Researcher: The target is a bacterial putative acetyltransferase: MRRTVRILLDDPSDPEVAGFLEEHLADVERTSPPDSRHALDIAGLLRPDITFWTARAGAELLGCGALKELDHRHGEIKSMRSSQRHARTGVATRLLRHLIDTARERGYHRLSLETGSAEFFRPARALYLKHGFEHCAPFGDYAQDPNSVYMTLVL

The starting binder is this nanobody: EVQLVESGGGVVQPGGSLRLSCAASGFTISDYNMYWYRQAAGIERELIASIIKGYPTHYVDSVKGRFTISRDNSENTMYLQMNSLRAEDTGLYYCTAKRFSKGGDRLTLYKYWGQGTLVTVSS

Backbone model:
């Protein structure tokens, strides 16, 4: 039986959430060189220009995602993660749809992201492509990096 | 009534110093994460410094080593000490405060902005 998944505003400094984030940062460390890691730490997620959500079934934390305002018309997806235990439960799709809907409600014209070029990140790249994201040049403060892929969606 | 009021801006020559203040009323700053932003003409606001509870202070690279963020809980005031000022530091400086509060099942986000204080660095 499927459990109901809820997408909720959440506090990245909450110990349970922080533990989830730290576990997924360890996965990134195994798959990306240090100089190519762009994931925000918990302090970065607490910035006022960032909104953070978790996906939960009951009390169980299944995934997270964040939206950073780059300017009035341009948002960036940050910290998209889902539990590998709950792969294929649609959690990543629900989070992504929520972020896209929120970006539209905020009046953004564009939603962009950085993700890894390594095999570990292939499911994420596929998910973004499925939702109409296209490859793009680095944006904001990003520079060209062979370990990174930049993608964007016109809203 | 909740307010953040910035002060201490002004005109200064390159290499000079200013100290900005962000006085809070209607809430206690020790419960909040506190931030300084700046906005140069024609650009969106840039986060330059932050105090986040439980974390080291953080600075954007362009001000690191020159600016120091601090707070005085007894005066309910946050400060930004700005040294070795440069022309590119010219802009409107805002403070902001952010806190999560959990009440029963609900998580509430409180976020406040000041109106800004102008800093002009010119010879």

Modeller: Every structure and change in binding described here is predicted, not measured.

Researcher: Numbering sequentially along each chain, is the binder mutant I52V+F100Y+L107H+L109G better, worse or the same as the start?

Modeller: Binder Ile52 rests on target Ala43 and Leu46. In CDR3, Phe100 covers target Leu9 through Pro12, Leu107 meets Asp10 and Asp11, and Leu109 grazes Leu9. The prediction is worse, so the start remains the current lead. No reliable pose emerges, and the four effects cannot be separated.

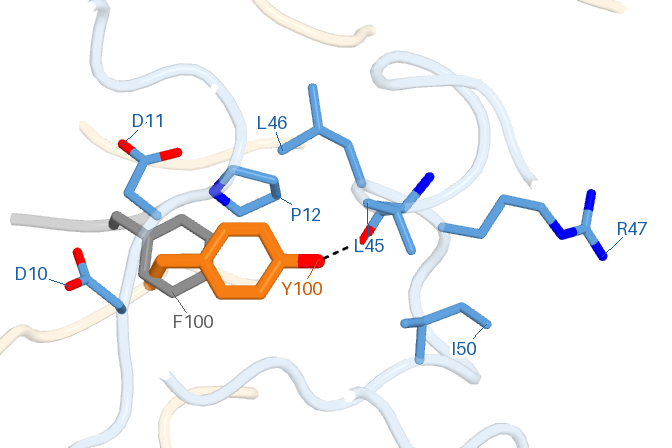
F100Y is shown near target Asp10 to Pro12 and Leu45 to Arg47, with the old side chain gray, the new one orange and target residues blue. In every panel, a dashed line is a polar contact in that particular model; only those that persist from model to model count as bonds in the text.

Researcher: Is it correct to say that K111W outperforms the current lead?

Modeller: Binder Lys111 lies against target Pro48 and hydrogen-bonds to its backbone. The mutant is predicted to underperform badly. Its placement is uncertain, but the rigid indole may be too bulky there.

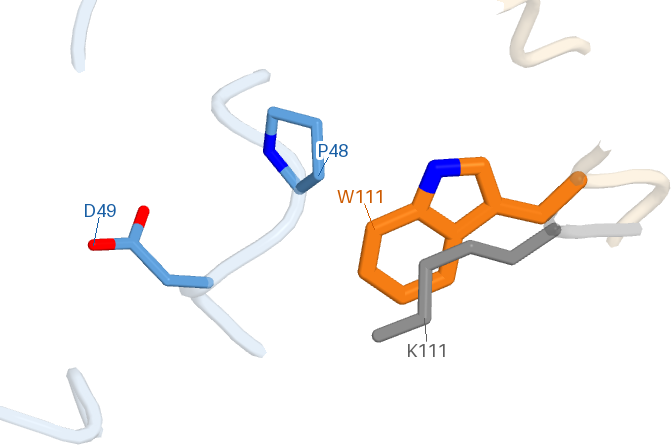
K111W is shown with target Pro48 and Asp49.

Researcher: Would D31S+N33R be a step backward?

Modeller: Both sit in CDR1, where Asp31 has no lasting target contact and Asn33 just brushes target Leu46. Yes, predicted binding worsens greatly. Without a dependable pose, I cannot tell whether removing an acid or adding a long cation matters more.

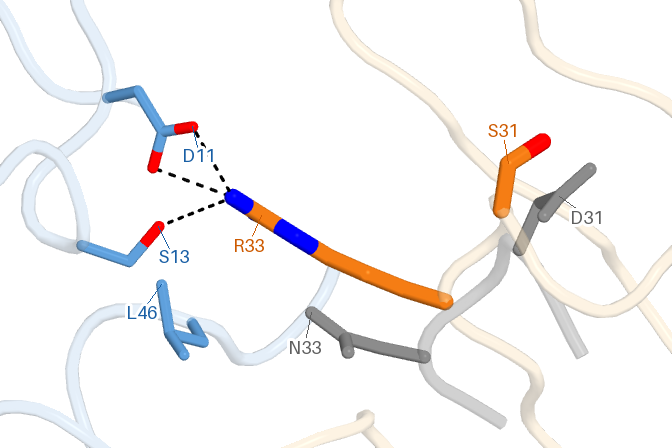
D31S+N33R is shown with target Asp11, Ser13 and Leu46.

Researcher: Describe the binding consequence of N33I.

Modeller: This changes only binder Asn33, at the edge of target Leu46. Decline, and the predicted drop is large. A hydrophobic partner for leucine sounds reasonable, yet no convincing complex results. Perhaps the position needs asparagine's polar amide or cannot fit a branch so near the backbone.

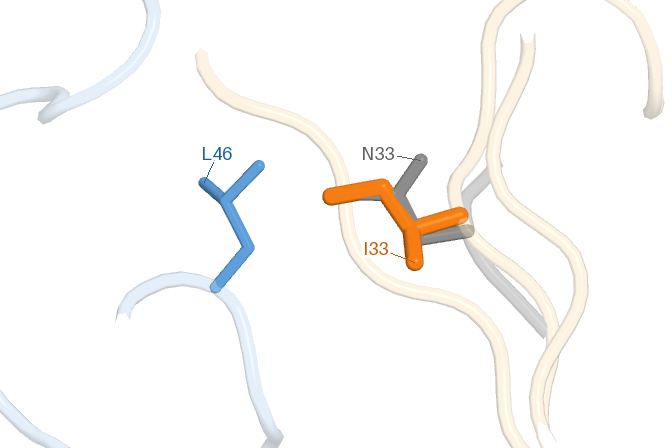
N33I is shown with target Leu46.

Researcher: How would binding shift with N33F+I52M?

Modeller: Binder Asn33 and Ile52 both border target Leu46, and Ile52 also meets Ala43. Binding is expected to weaken. The geometry is unresolved, though an added ring and a longer chain might crowd the same patch.

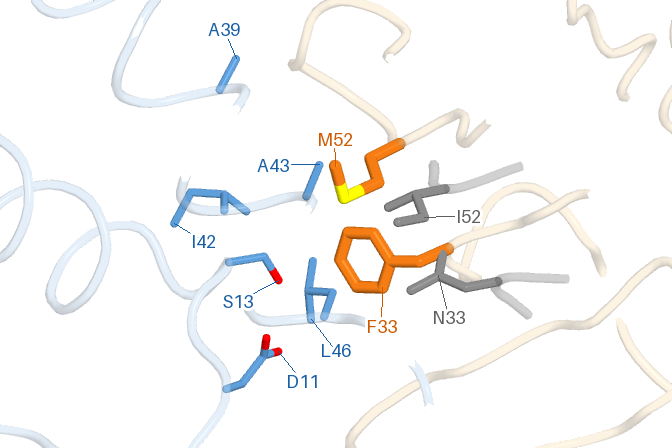
N33F+I52M is shown with target residues including Ile42, Ala43 and Leu46.

Researcher: Is N33R alone better, worse or the same as the current lead?

Modeller: It replaces the asparagine skimming target Leu46 and leaves binder Asp31 intact. Far worse, by prediction, with no settled pose. Arginine is therefore damaging without D31S, possibly because its length and charge suit this spot poorly.

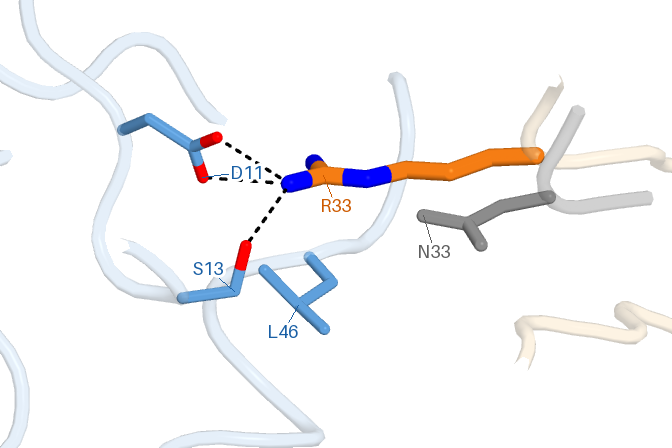
N33R is shown with target Asp11, Ser13 and Leu46.

Researcher: Is it fair to say that Y35N outperforms the current lead?

Modeller: Binder Tyr35, in CDR1, hydrogen-bonds to the backbone of target Leu46 and leans on Arg47 and Pro48. No, it is predicted to fall far short. Its contacts are uncertain, but asparagine probably lacks both the reach for that bond and the broad face that covers the loop.

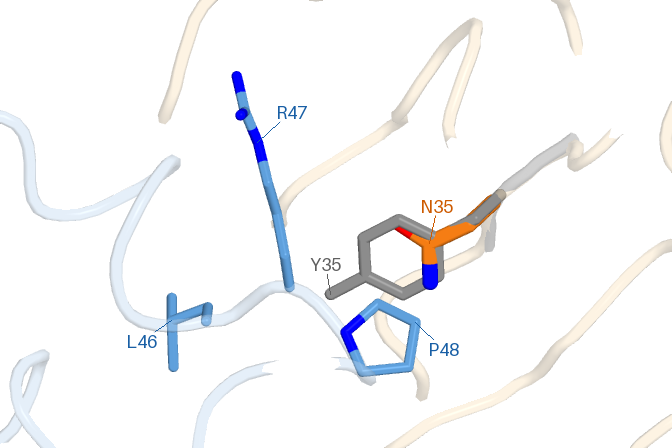
Y35N is shown with target Leu46, Arg47 and Pro48.

Researcher: Would H58V+T108S set the binder back?

Modeller: Neither His58 in CDR2 nor Thr108 in CDR3 consistently touches the target. No, it is a predicted step forward, and this mutant becomes the current lead. Val58 and Ser108 make no steady contact either, so the contacts do not explain the gain. Valine's preference for extended backbone could help indirectly, but neither mutation is tested alone here.

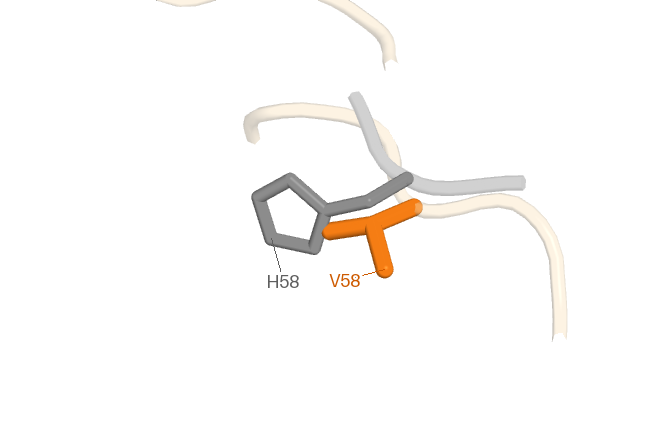
H58V is shown, with no target residue close enough to draw.

Researcher: What does N33Q+I52Y+Y55T+L107I do to binding?

Modeller: In the current lead, Tyr55 of CDR2 spreads across target Ser13, Ala39, Ile42, Ala43 and Leu46. Binder Asn33 and Ile52 still adjoin target Leu46, and Leu107 meets target Asp10. Decline, computed to be steep. There is no trustworthy pose. Threonine would cover less of the helix than tyrosine, but any of the four could contribute.

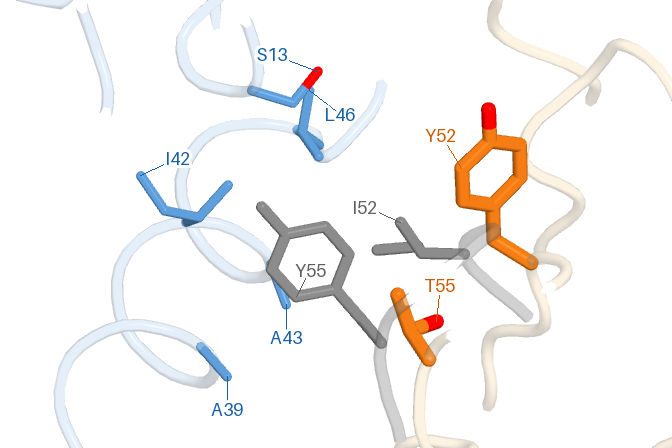
I52Y+Y55T is laid onto the earlier design's pose, with target Ser13, Ala39, Ile42, Ala43 and Leu46.

Researcher: How would binding shift if the binder took on P56L?

Modeller: Pro56, in CDR2, only just reaches target Ala39. Predicted binding weakens, and the mutant cannot be placed reliably. Proline restricts the backbone, so it may matter mainly by shaping the loop that carries binder Tyr55.

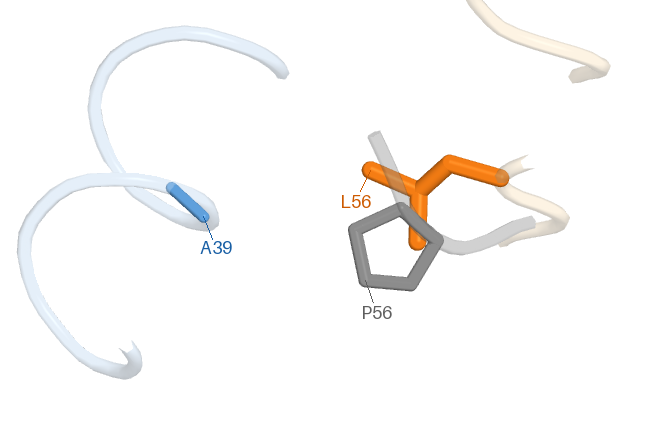
P56L is laid onto the earlier design's pose, beside target Ala39.

Researcher: Is N33G+K98P+R106K+S108T better, worse or the same?

Modeller: Binder Lys98, in CDR3, hydrogen-bonds to the backbone of target Leu46, Arg47 and Ile50. Asn33 grazes that same leucine, while binder Arg106 and Ser108 have no stable contact. The mutant is predicted to be much worse, with no clear pose. A lysine ammonium can bridge several carbonyls and proline cannot, which is a plausible cause, although K98P is not isolated.

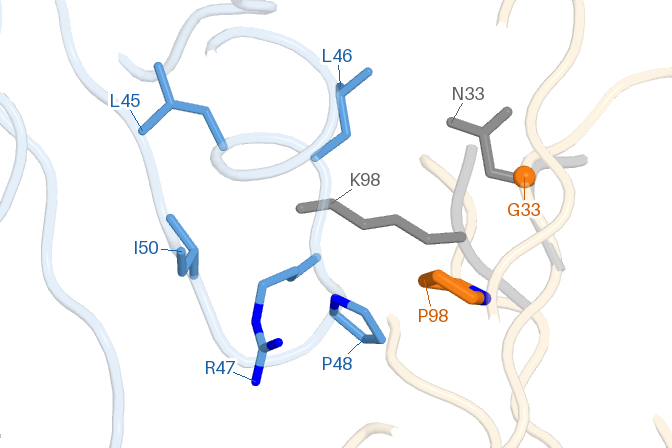
N33G+K98P is laid onto the earlier design's pose, with target Leu45 to Pro48 and Ile50.

Researcher: Does F100K outperform the current lead?

Modeller: Binder Phe100 lies over target Asp10, Asp11 and Pro12. No, it underperforms by a wide predicted margin and finds no definite placement. The aspartates might seem to invite a cation, but this loop apparently prefers a flat, nonpolar ring against it.

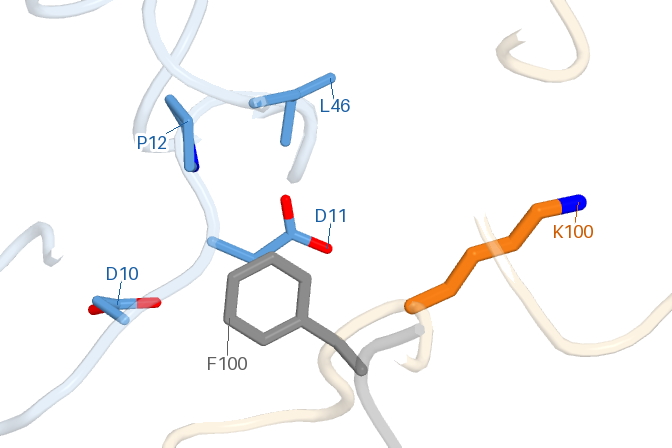
F100K is shown with target Asp10, Asp11, Pro12 and Leu46.

Researcher: Would F100R be a step backward?

Modeller: The same ring on target Asp10 through Pro12 is replaced. Yes, modelled binding worsens sharply, again without a reliable structure. Even arginine's planar group seems no substitute for phenylalanine, which suggests that packing matters more here than pairing charges.

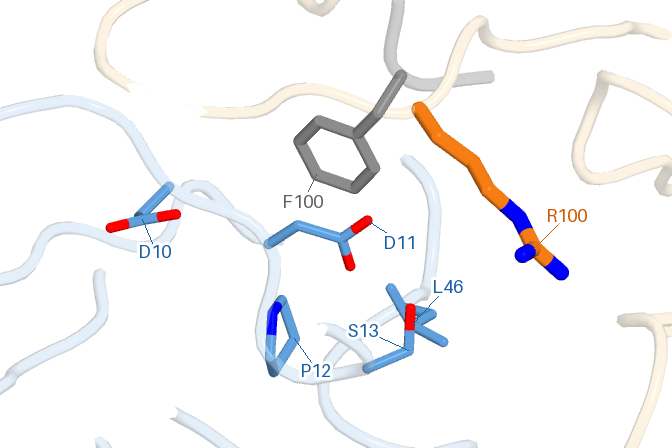
F100R is shown with target Asp10 to Ser13 and Leu46.

Researcher: Give me a verdict on the effect of K111L.

Modeller: Binder Lys111 touches target Pro48 and bonds to its backbone. Improvement, predicted to be large, so K111L joins the current lead. Leu111 loses the hydrogen bond but stays against Pro48. It probably covers the proline ring without the cost of stripping water from a charge, and without tryptophan's bulk.

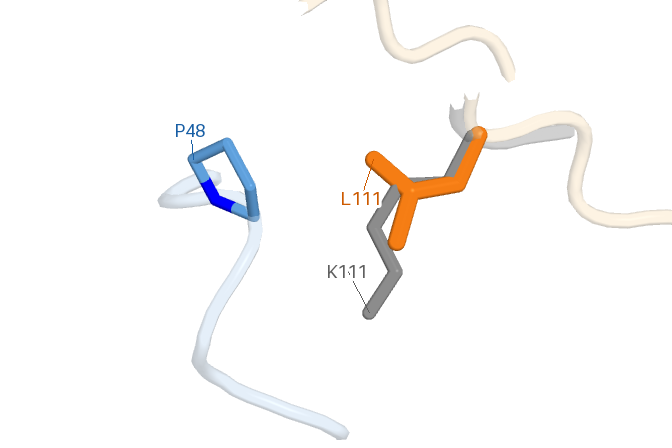
K111L is shown with target Pro48.

Researcher: How would binding respond to I52T+D105G+Y110L+L111Y?

Modeller: Binder Ile52 contacts target Ala43 and Leu46, and Leu111 contacts target Pro48. Asp105 and Tyr110 in CDR3 have no steady partner. Binding is expected to weaken greatly. None of the four new residues holds a target contact. Binder Pro56 gains packing against target Ala39, but binder Glu44 and Thr96 lose target Asp71 and Pro48, respectively. Giving up the aliphatic contacts at 52 and 111 is a likely contributor.

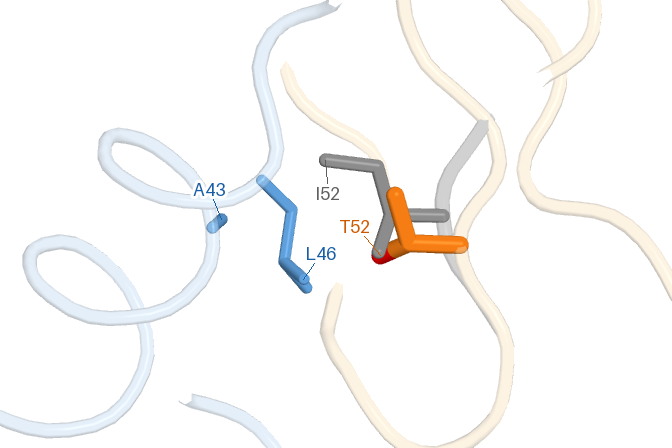
I52T is shown with target Ala43 and Leu46.

Researcher: Is V58Q+R99E+Y110L+L111K better, worse or the same?

Modeller: Of these binder residues, only Leu111 steadily touches the target, at Pro48. The prediction is far worse, and the binder docks differently. Gln58 meets target Leu8 and Leu9, bonding to the latter's backbone, and Glu99 brushes target Asp11. Lys111 sits against target Asp14 and Pro15, forming a salt bridge with the aspartate. These new polar contacts apparently do not make up for the original fit.

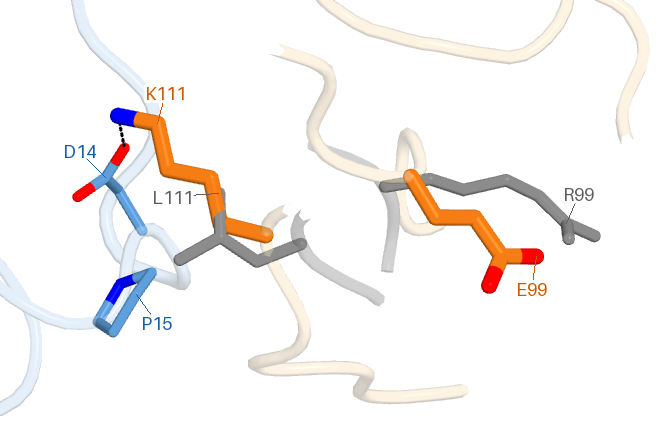
R99E+L111K is shown with target Asp14 and Pro15, the old binder laid onto the new pose.

Researcher: Is it correct that N33R+I52T+R106K+L111K outperforms the current lead?

Modeller: Binder Asn33 skims target Leu46, Ile52 covers Ala43 and Leu46, and Leu111 covers Pro48. Binder Arg106 has no persistent contact. No, it is predicted to do far worse, with no credible pose. That fits the single mutants, which favor asparagine over arginine at 33 and leucine over lysine at 111.

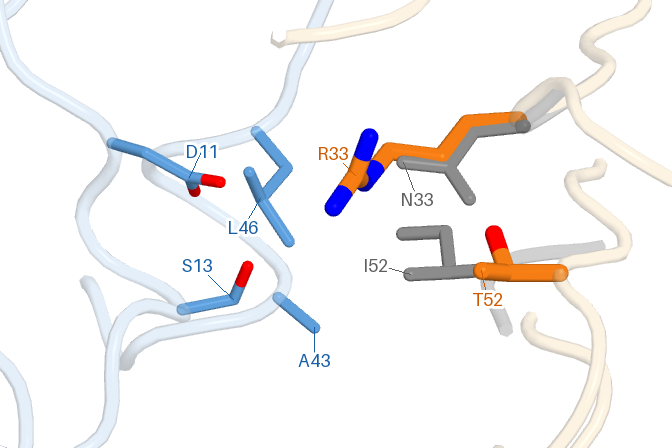
N33R+I52T is laid onto the earlier design's pose, with target Asp11, Ser13, Ala43 and Leu46.

Researcher: Would Y35F+I52Y+Y55L+L107T be a step backward?

Modeller: Binder Tyr35 bonds to the target's Leu46 backbone and touches Arg47 and Pro48. On the target helix, Ile52 meets Ala43 and Leu46, and Tyr55 meets Ile42 and Ala43. Binder Leu107 rests on target Leu9 and Asp10. No, it is a predicted step forward and becomes the current lead.

Phe35 gives up the hydrogen bond but covers target Leu46 through Pro48, suggesting that the ring is what Y35N lacks. Tyr52 keeps isoleucine's partners and adds a bond to the target's Ala43 backbone. Leu55 touches only Ala43, and Thr107 retains target Leu9 and Asp10. Elsewhere, binder Lys102 and Asp105 gain salt bridges with target Asp10 and Arg6, respectively, though Lys102 also nears the like-charged target Arg56. No single mutation can take the credit, and I52Y also appears in an earlier mutant that fares poorly.

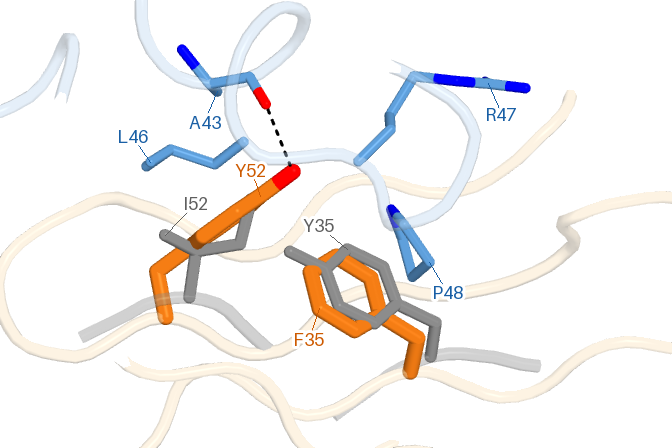
Y35F+I52Y is shown with target Ala43, Leu46, Arg47 and Pro48.

Researcher: Which design is best overall?

Modeller: The one carrying Y35F+I52Y+Y55L+H58V+L107T+T108S+K111L, which has a confidently modelled interface and is predicted to bind far better than the start: EVQLVESGGGVVQPGGSLRLSCAASGFTISDYNMFWYRQAAGIERELIASIYKGLPTVYVDSVKGRFTISRDNSENTMYLQMNSLRAEDTGLYYCTAKRFSKGGDRTSLYLYWGQGTLVTVSS

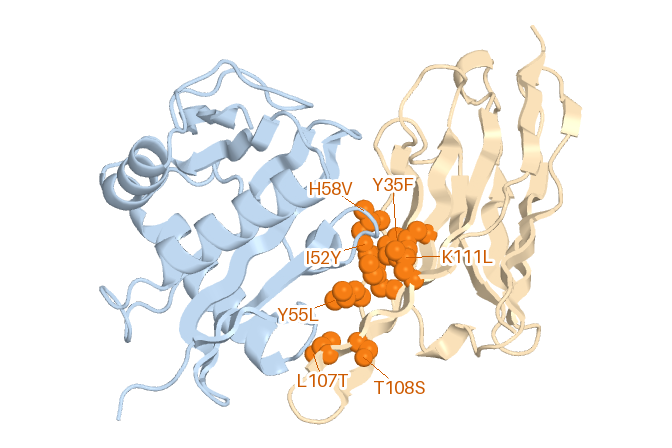
The final complex is shown with the target pale blue, the binder pale orange and side chains that differ from the start as orange spheres.

Researcher: What does this target want from a binder?

Modeller: The predictions favor covering two patches. The first runs from target Ala43 to Ile50. There they favor an aromatic ring at binder position 35 and leucine at 111, with framework Tyr37 and Leu47 supporting them against target Pro48 and Arg47. Binder Lys98 supplies hydrogen bonds to the loop's backbone, and Tyr52 and Leu55 suit the helix as part of a combination.

The second patch spans target Arg6 to Asp14. It favors binder Phe100 over Asp10 to Pro12, with Thr107 alongside and salt bridges from Lys102 and Asp105. Away from steady contact, binder Val58 and Ser108 are favored as a pair.

The predictions argue against a positive charge at binder position 100, a short polar residue at 35, and tryptophan or lysine at 111. They also favor keeping binder Asn33 and Pro56, however lightly those two touch the target.